Designing a minibinder against a bacterial GIY-YIG protein

The target is a bacterial protein containing a GIY-YIG domain, and the sequence used here may cover only one domain of it.

Target sequence: MAEQSWVVYLLKCGDNTLYCGVTNDLDRRLRQHNGEIKGGAKYTQARRPCELVYQEGCEDKSSAMKREYNLKQLSRIQKERLFERGA

The binding site spans a short strand and nearby helices and loops. It offers exposed backbone groups, several tyrosines and a number of positively charged side chains. The binder is a helical miniprotein of 92 residues.

Starting design: GPSPKEIVERREKKVKIAKRLVEKLIKGELPEFEKYDGSDVDEMYDIIFDELKKRGVSKKETLKKFDKLIKEHPKKKKPLESYKKLFEMFWQ

The two are predicted to dock like this:
Amino acid sequence: MAEQSWVVYLLKCGDNTLYCGVTNDLDRRLRQHNGEIKGGAKYTQARRPCELVYQEGCEDKSSAMKREYNLKQLSRIQKERLFERGA
Amino acid sequence: GPSPKEIVERREKKVKIAKRLVEKLIKGELPEFEKYDGSDVDEMYDIIFDELKKRGVSKKETLKKFDKLIKEHPKKKKPLESYKKLFEMFWQ
């Protein structure tokens, strides 16, 4: 198995809304969200295509989940600043 | 990770949010979906569908409510169309 590398990420969906998630296989998760393989979320399935705009590595799943919760508390403007700094 | 207490509190919060969103939708008012991340909304759809069913609101009636909201809120057209599509695709 490939080394587990937990990340928290943000997608910008086709309707310009955001979706925050965590995963240890970002490439596979993005394919799921965009319908290339099974397993997408209802939210993103209805809003394709979804574009990765931010990702951040985490030590483990627990850290990624905590970071996810914190990112979800940010305003839209605050989240956009993450995209701009990461771009 | 979050403690067991935090997990329960977060779930209870999502139930309350889902019921409020349903109340707005039934009244023909704009549900405040935009206040919440898509992944949080994604966790609430079964609660939303069940609550609409309990209130006697059919799938067809709900889609018509979205059509009316889209007309009334042109700046929110794309997200509202996405929610309508989600209800079409996933509400059994």
């Amino acid at each position: 198995m490939a080394e587990q590398s937990w990340v928290v990420y943000l997608l910008k969906c086709g309707d310009n809304t955001l979706y925050c998630g965590v995963t240890n296989d970002l490439d596979r998760r993005l394919r799921q969200h965009n319908g290339e393989i099974k397993g997408g979320a209802k939210y993103t399935q209805a809003r394709r295509p979804c574009e990765l705009v931010y990702q951040e590595g985490c030590e483990d799943k627990s850290s990624a989940m905590k970071r996810e919760y914190n990112l979800k508390q940010l305003s839209r403007i605050q989240k956009e600043r993450l995209f701009e700094r990461g771009a | 990770g979050p403690s067991p207490k935090e997990i329960v509190e977060r779930r209870e919060k999502k139930v309350k949010i889902a019921k409020r969103l349903v109340e707005k939708l039934i009244k023909g008012e704009l549900p405040e979906f935009e206040k919440y991340d898509g992944s949080d909304v994604d966790e609430m759809y079964d609660i939303i569908f069940d609550e609409l069913k309990k209130r006697g609101v059919s799938k067809k009636e709900t889609l018509k409510k979205f059509d009316k909201l889209i007309k009334e809120h042109p700046k929110k057209k794309k997200p509202l169309e996405s929610y309508k599509k989600l209800f079409e695709m996933f509400w059994q």

All structures and binding outcomes described here come from computer prediction, and none has been measured in an experiment.

In the starting design, binder residues 37 to 40, where a loop enters helix 2, meet the target strand at L18, Y19 and C20, along with target K72 and K79. Helix 2 continues past target K42 and Y43, while helix 4 lies across target D15, K42, Y43 and Q45 to R47. Binder R10, in helix 1, reaches target Y69. Each variant is made from, and compared with, the best design so far, called the working design.

1. What does P2I/S39I do to the starting design? Result: Computed binding goes down. Binder P2, in the opening loop, only grazes target M65. Binder S39, in helix 2, rests against target Y19 and hydrogen bonds to target K72 and the backbone of C20. The variant cannot be placed reliably on the target. Isoleucine is bulkier than serine and has no hydroxyl, which makes S39I the likelier cause, although this pair does not separate the two substitutions.

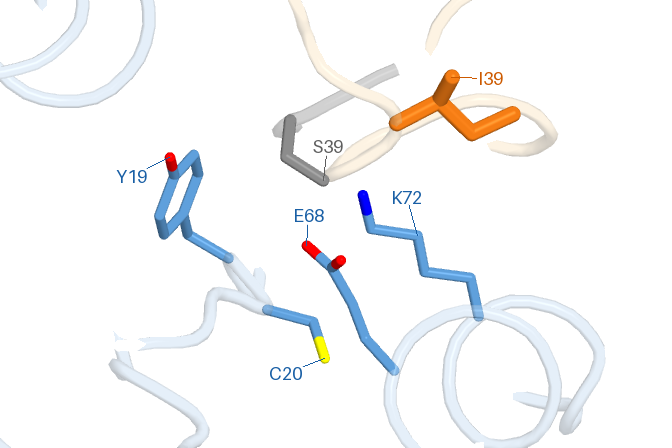
S39I beside target Y19, C20, E68 and K72, with the old side chain in gray, the new one in orange and target residues in blue. Only one of the repeated predictions is pictured each time, with dashes for its possible hydrogen bonds; the text goes by what most predictions agree on, which may be fewer bonds.

2. How does D42N/F90H compare? Result: Predicted affinity rises, and this becomes the working design. In helix 2, binder N42 keeps the aspartate's hydrogen bonds to the backbone of target K42 and Y43, but of the two it now packs only against Y43. In helix 4, binder H90 still leans on target K42 and hydrogen bonds to target Q45, which phenylalanine simply touched. Giving that glutamine a polar partner may help, but either substitution could account for the gain.

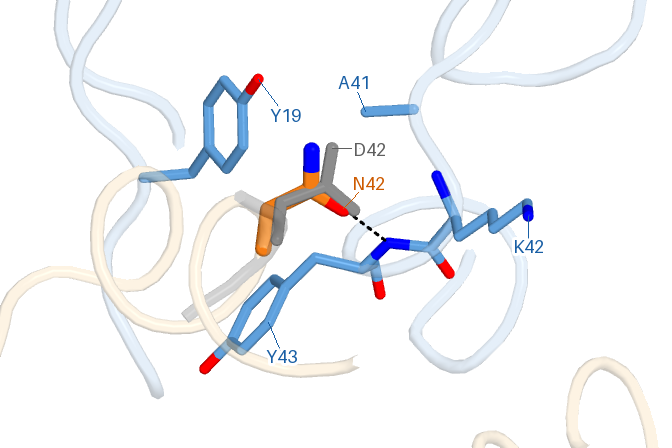
D42N with target Y19, A41, K42 and Y43.

3. What follows from Y83I/L86Q, both in helix 4? Result: There is a large predicted loss. In the working design, binder Y83 lies against target Y43 and R47, and binder L86 against target K42 and A46. No dependable bound structure emerges for the variant. Removing an aromatic ring while making its neighbor polar may weaken this patch of packing.

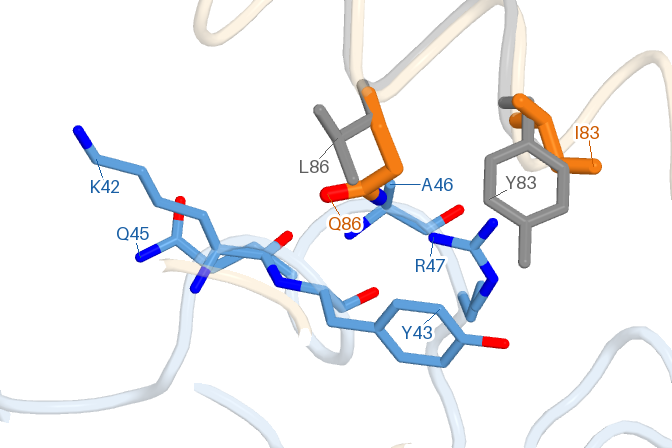
Y83I/L86Q overlaid on the earlier design's pose, with target K42, Y43, Q45, A46 and R47.

4. What is the effect of K85Q? Result: The variant ranks far lower. Binder K85, in helix 4, touches target A46, and with glutamine there the binding arrangement is uncertain. Lysine's length or positive charge may matter, but one contact with an alanine does not explain so large a change.

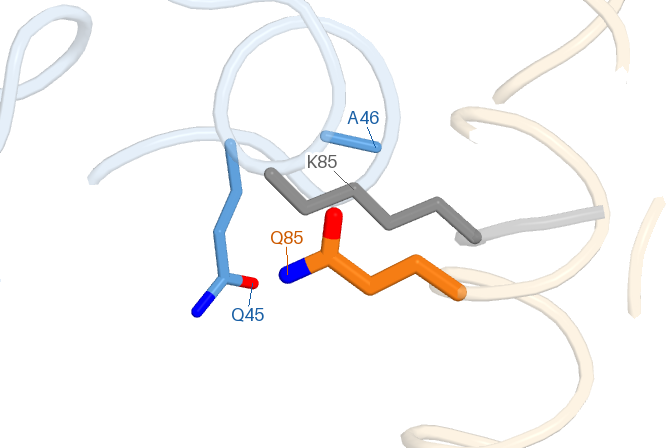
K85Q near target Q45 and A46.

5. How does R10A/L86E fare? Result: Computed binding goes down sharply. Binder R10 normally rests on target Y69, and binder L86 on target K42 and A46. The variant has no trustworthy placement. Alanine is probably too short to reach the tyrosine, and glutamate may be costly to shield from water, even beside a lysine. Their separate shares are unknown.

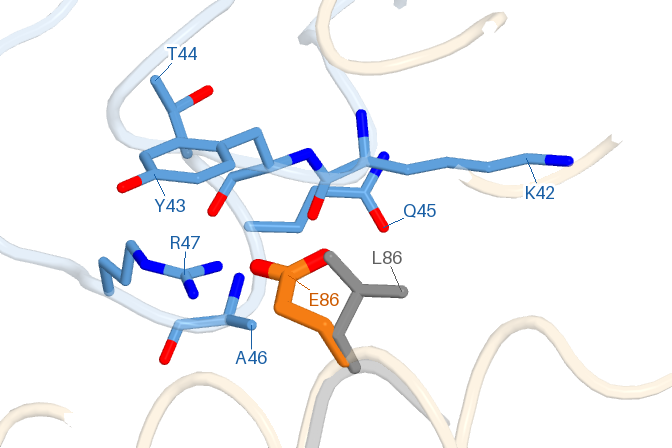
L86E superimposed on the earlier design's pose, with target K42 through R47.

6. What happens with G38L/K78Y? Result: Predicted affinity falls steeply. Binder G38, at the start of helix 2, forms a main-chain hydrogen bond with target L18, and binder K78, in helix 4, lies against target D15. The new contacts cannot be assigned with confidence. A leucine may obstruct the close approach of the two backbones, while tyrosine removes a positive charge beside an aspartate.

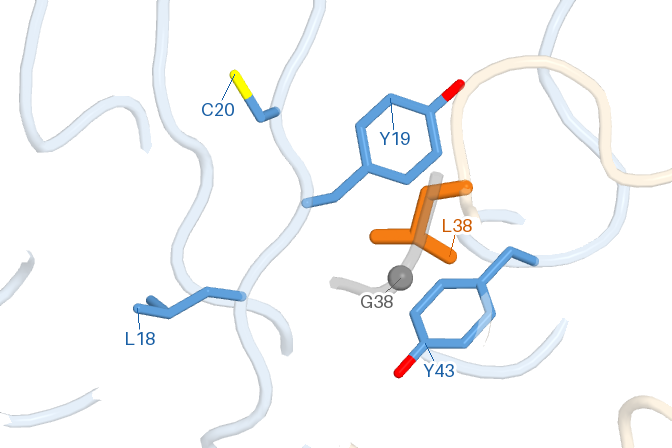
G38L laid onto the earlier design's pose, with target L18, Y19, C20 and Y43.

7. Where does K78S rank? Result: It ranks far lower than the working design. Binder K78 reaches target D15, whereas the serine variant settles into no clear binding position. This single substitution shows that position 78 matters in itself, plausibly because a short, neutral side chain supplies neither lysine's reach nor its attraction to the aspartate.

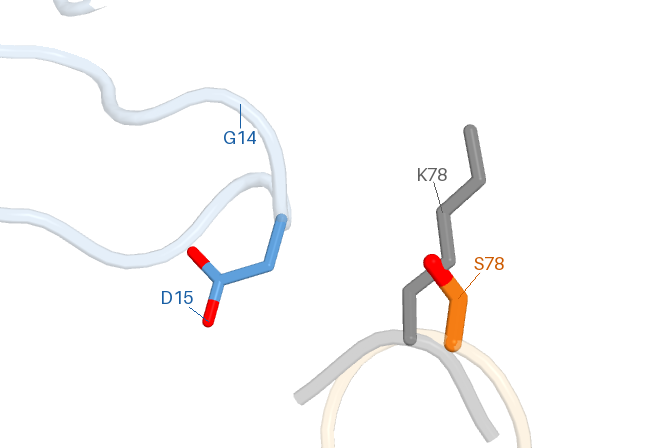
K78S in the earlier design's pose, next to target G14 and D15.

8. What does E43Y/K78R do? Result: It brings a large predicted loss. Binder E43, in helix 2, only brushes target K72, though their opposite charges may still attract. Arginine preserves the charge that binder K78 presents to target D15, but its tip is broader. With no reliable model of the complex, the cause could be the lost acid, the added tyrosine ring or the shape of arginine.

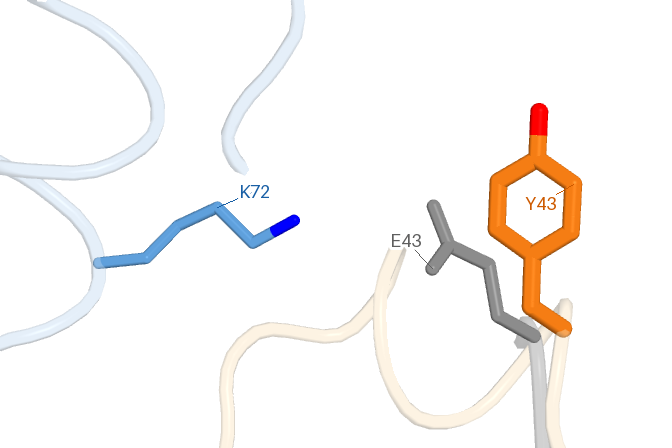
Binder E43Y overlaid on the earlier design's pose, with target K72.

9. What is the effect of V41L, in helix 2? Result: Computed binding goes up, and V41L joins D42N/F90H in the working design. Leucine packs against target Y43, as valine did. Nearby, binder N42 gains a contact with target Y19, and binder Y83 loses its contact with target Y43. The longer hydrophobic side chain may fit the tyrosine ring better, and leucine also generally suits a helix better than valine does.

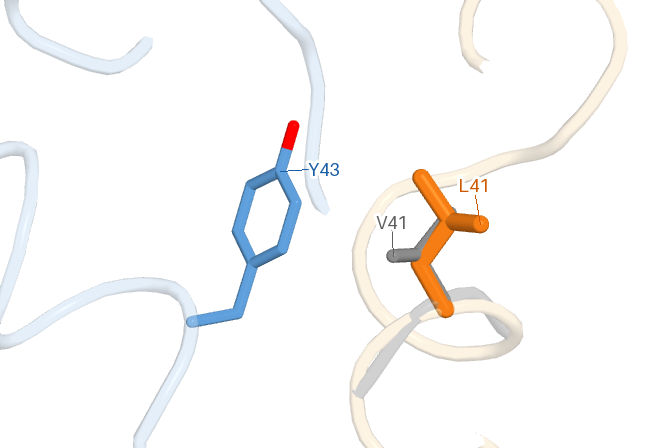
V41L beside target Y43.

10. How does G38Y/K85F compare? Result: Predicted affinity falls a long way. The variant puts aromatic rings where binder G38 bonds to the backbone of target L18 and binder K85 touches target A46, and its bound position is unresolved. Both positions have already figured in large losses. Crowding at 38 and removal of the lysine at 85 are each plausible causes.

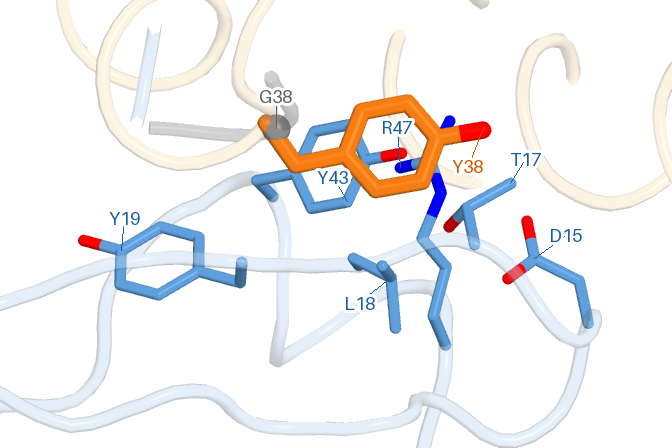
G38Y set on the earlier design's pose, with target D15, T17, L18, Y19, Y43 and R47.

11. What follows from R10L/S39I? Result: The variant ranks far lower. Hydrophobic side chains replace binder R10, which lies on target Y69, and binder S39, which hydrogen bonds to target C20 and K72. No convincing complex is predicted. The loss agrees in direction with variant 1, but S39I again has a companion that could contribute.

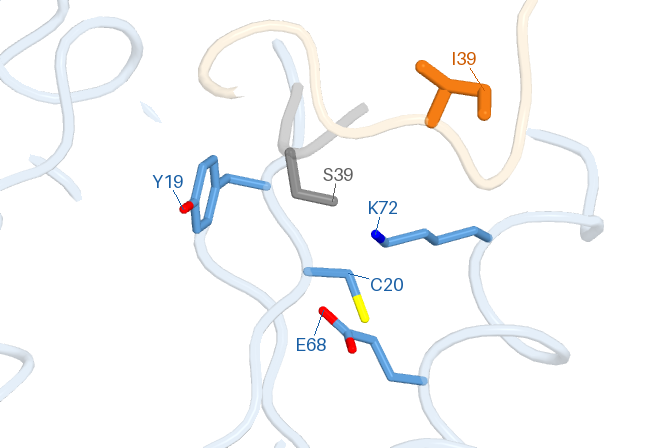
S39I superimposed on the earlier design's pose, with target Y19, C20, E68 and K72.

12. What does R10I do alone? Result: Computed binding goes down. Binder R10 lies against target Y69, while isoleucine makes no lasting contact with the target. Arginine's long chain and flat, charged tip suit an aromatic ring, and the shorter, branched isoleucine probably cannot span the gap from helix 1.

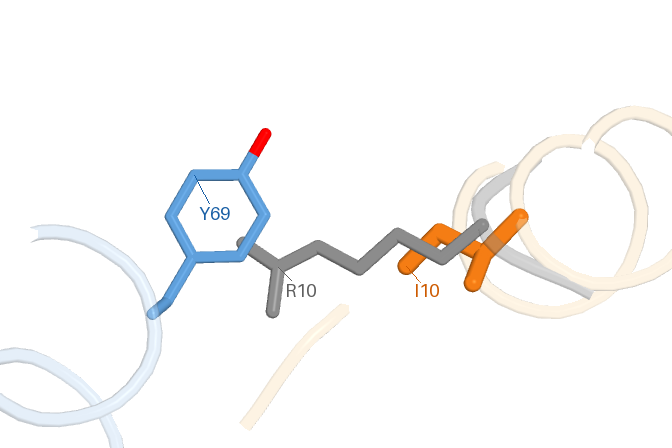
R10I with target Y69.

13. How does D37S/S39E fare? Result: The predicted loss is large. Binder D37, in the loop before helix 2, nestles against target Y19, C20 and K72, hydrogen bonds to the C20 backbone and forms a salt bridge with target K79. Binder S39 shares most of those partners. The variant has no well-defined bound position, even though its net charge is unchanged. This suggests that the site needs the acid and the small hydroxyl in their particular places.

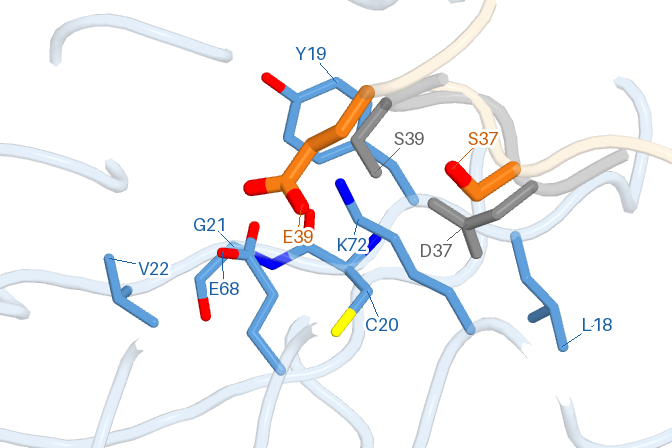
D37S/S39E in the earlier design's pose, with target L18 through V22, E68 and K72.

14. What happens with R10K/K78F? Result: Predicted affinity falls sharply. Lysine at binder position 10 loses the contact with target Y69, so positive charge alone appears unable to hold it. Binder F78 still touches target D15 but offers it no opposite charge, and binder N42 loses its contact with target Y19. Either substitution, or both, may drive the fall.

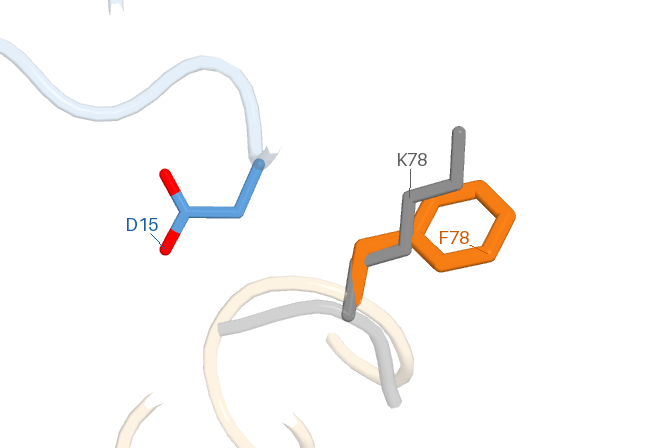
K78F next to target D15.

15. Where does S39I rank by itself? Result: It ranks far below the working design. Binder S39 fits against target Y19 while bonding to target C20 and K72, and the isoleucine variant cannot be positioned with confidence. S39I is therefore enough for a large predicted loss in this design, probably because it removes the hydroxyl and adds bulk in a tight polar spot.

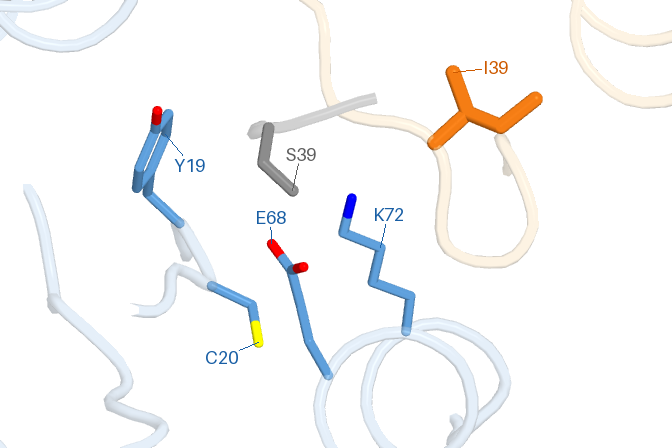
S39I laid onto the earlier design's pose, among target Y19, C20, E68 and K72.

16. What does K5E/L86T do? Result: It gives a predicted gain, and both substitutions enter the working design. Binder position 5, in helix 1, has no persistent target contact before or after. Binder T86 trades leucine's packing against target K42 and A46 for a hydrogen bond to target R47. Binder Y45, in helix 2, also gains a hydrogen bond to that arginine and a contact with target K42. The smaller threonine may make room for this arrangement, although an indirect contribution from K5E cannot be excluded.

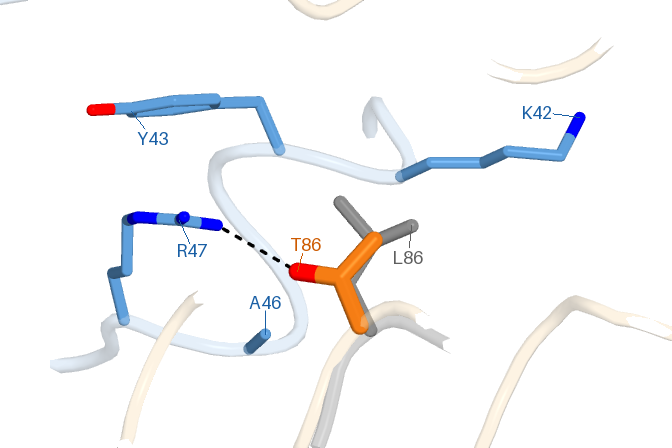
L86T with target K42, Y43, A46 and R47.

17. What is the effect of H90K? Result: Computed binding goes down steeply. Like histidine, binder K90 lies against target K42 and hydrogen bonds to target Q45, and binder K78 even gains a hydrogen bond to the backbone of target G14. These contacts do not explain the loss. Repulsion between the new lysine and target K42 is one possibility.

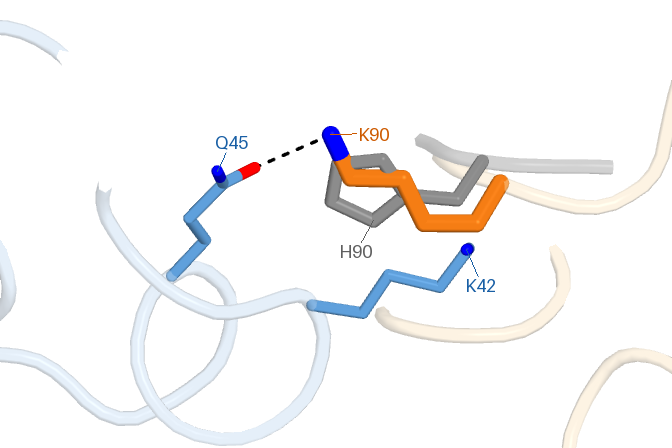
H90K beside target K42 and Q45.

The best design overall is variant 16, which carries K5E/V41L/D42N/L86T/F90H. It ranks far higher than the starting design, and its interface is predicted with confidence.

Final design: GPSPEEIVERREKKVKIAKRLVEKLIKGELPEFEKYDGSDLNEMYDIIFDELKKRGVSKKETLKKFDKLIKEHPKKKKPLESYKKTFEMHWQ

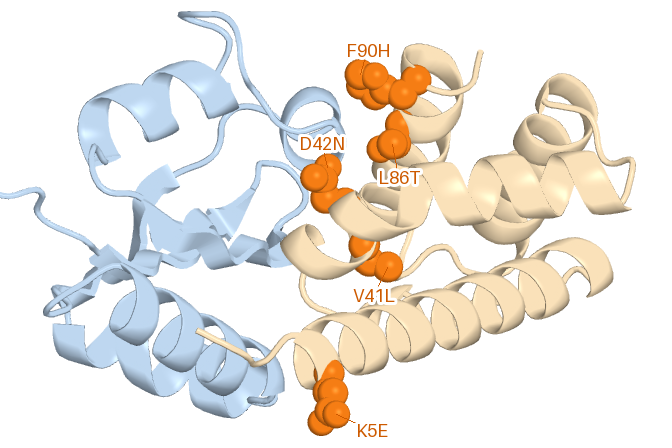
The whole final complex, with the target in pale blue, the binder in pale orange and side chains that differ from the start as orange spheres.

At the target strand, the predictions favor a close polar fit. Binder D37 supplies an acid for target K79, G38 lets the backbone meet target L18, and S39 supplies a small hydroxyl beside target C20 and K72. Binder D40 adds a salt bridge to target K72, though it is never varied. The evidence is firmest for S39, since positions 37 and 38 change only in pairs.

Around target K42 to R47, the predictions favor leucine at binder position 41 against target Y43, accompanied by neutral hydrogen-bonding side chains: binder N42 for the target backbone, Y45 and T86 for target R47, and H90 for target Q45. Only the leucine's gain is isolated. Elsewhere they favor long, positive side chains, with binder R10 on target Y69, K78 by target D15 and K85 over target A46.

The changes to avoid, as predicted, are bulk at binder positions 38 and 39, moving the acid away from 37, replacing R10, K78 or K85, and placing lysine at 90. Keeping the same charge, or even the same contacts, does not guarantee the same predicted affinity.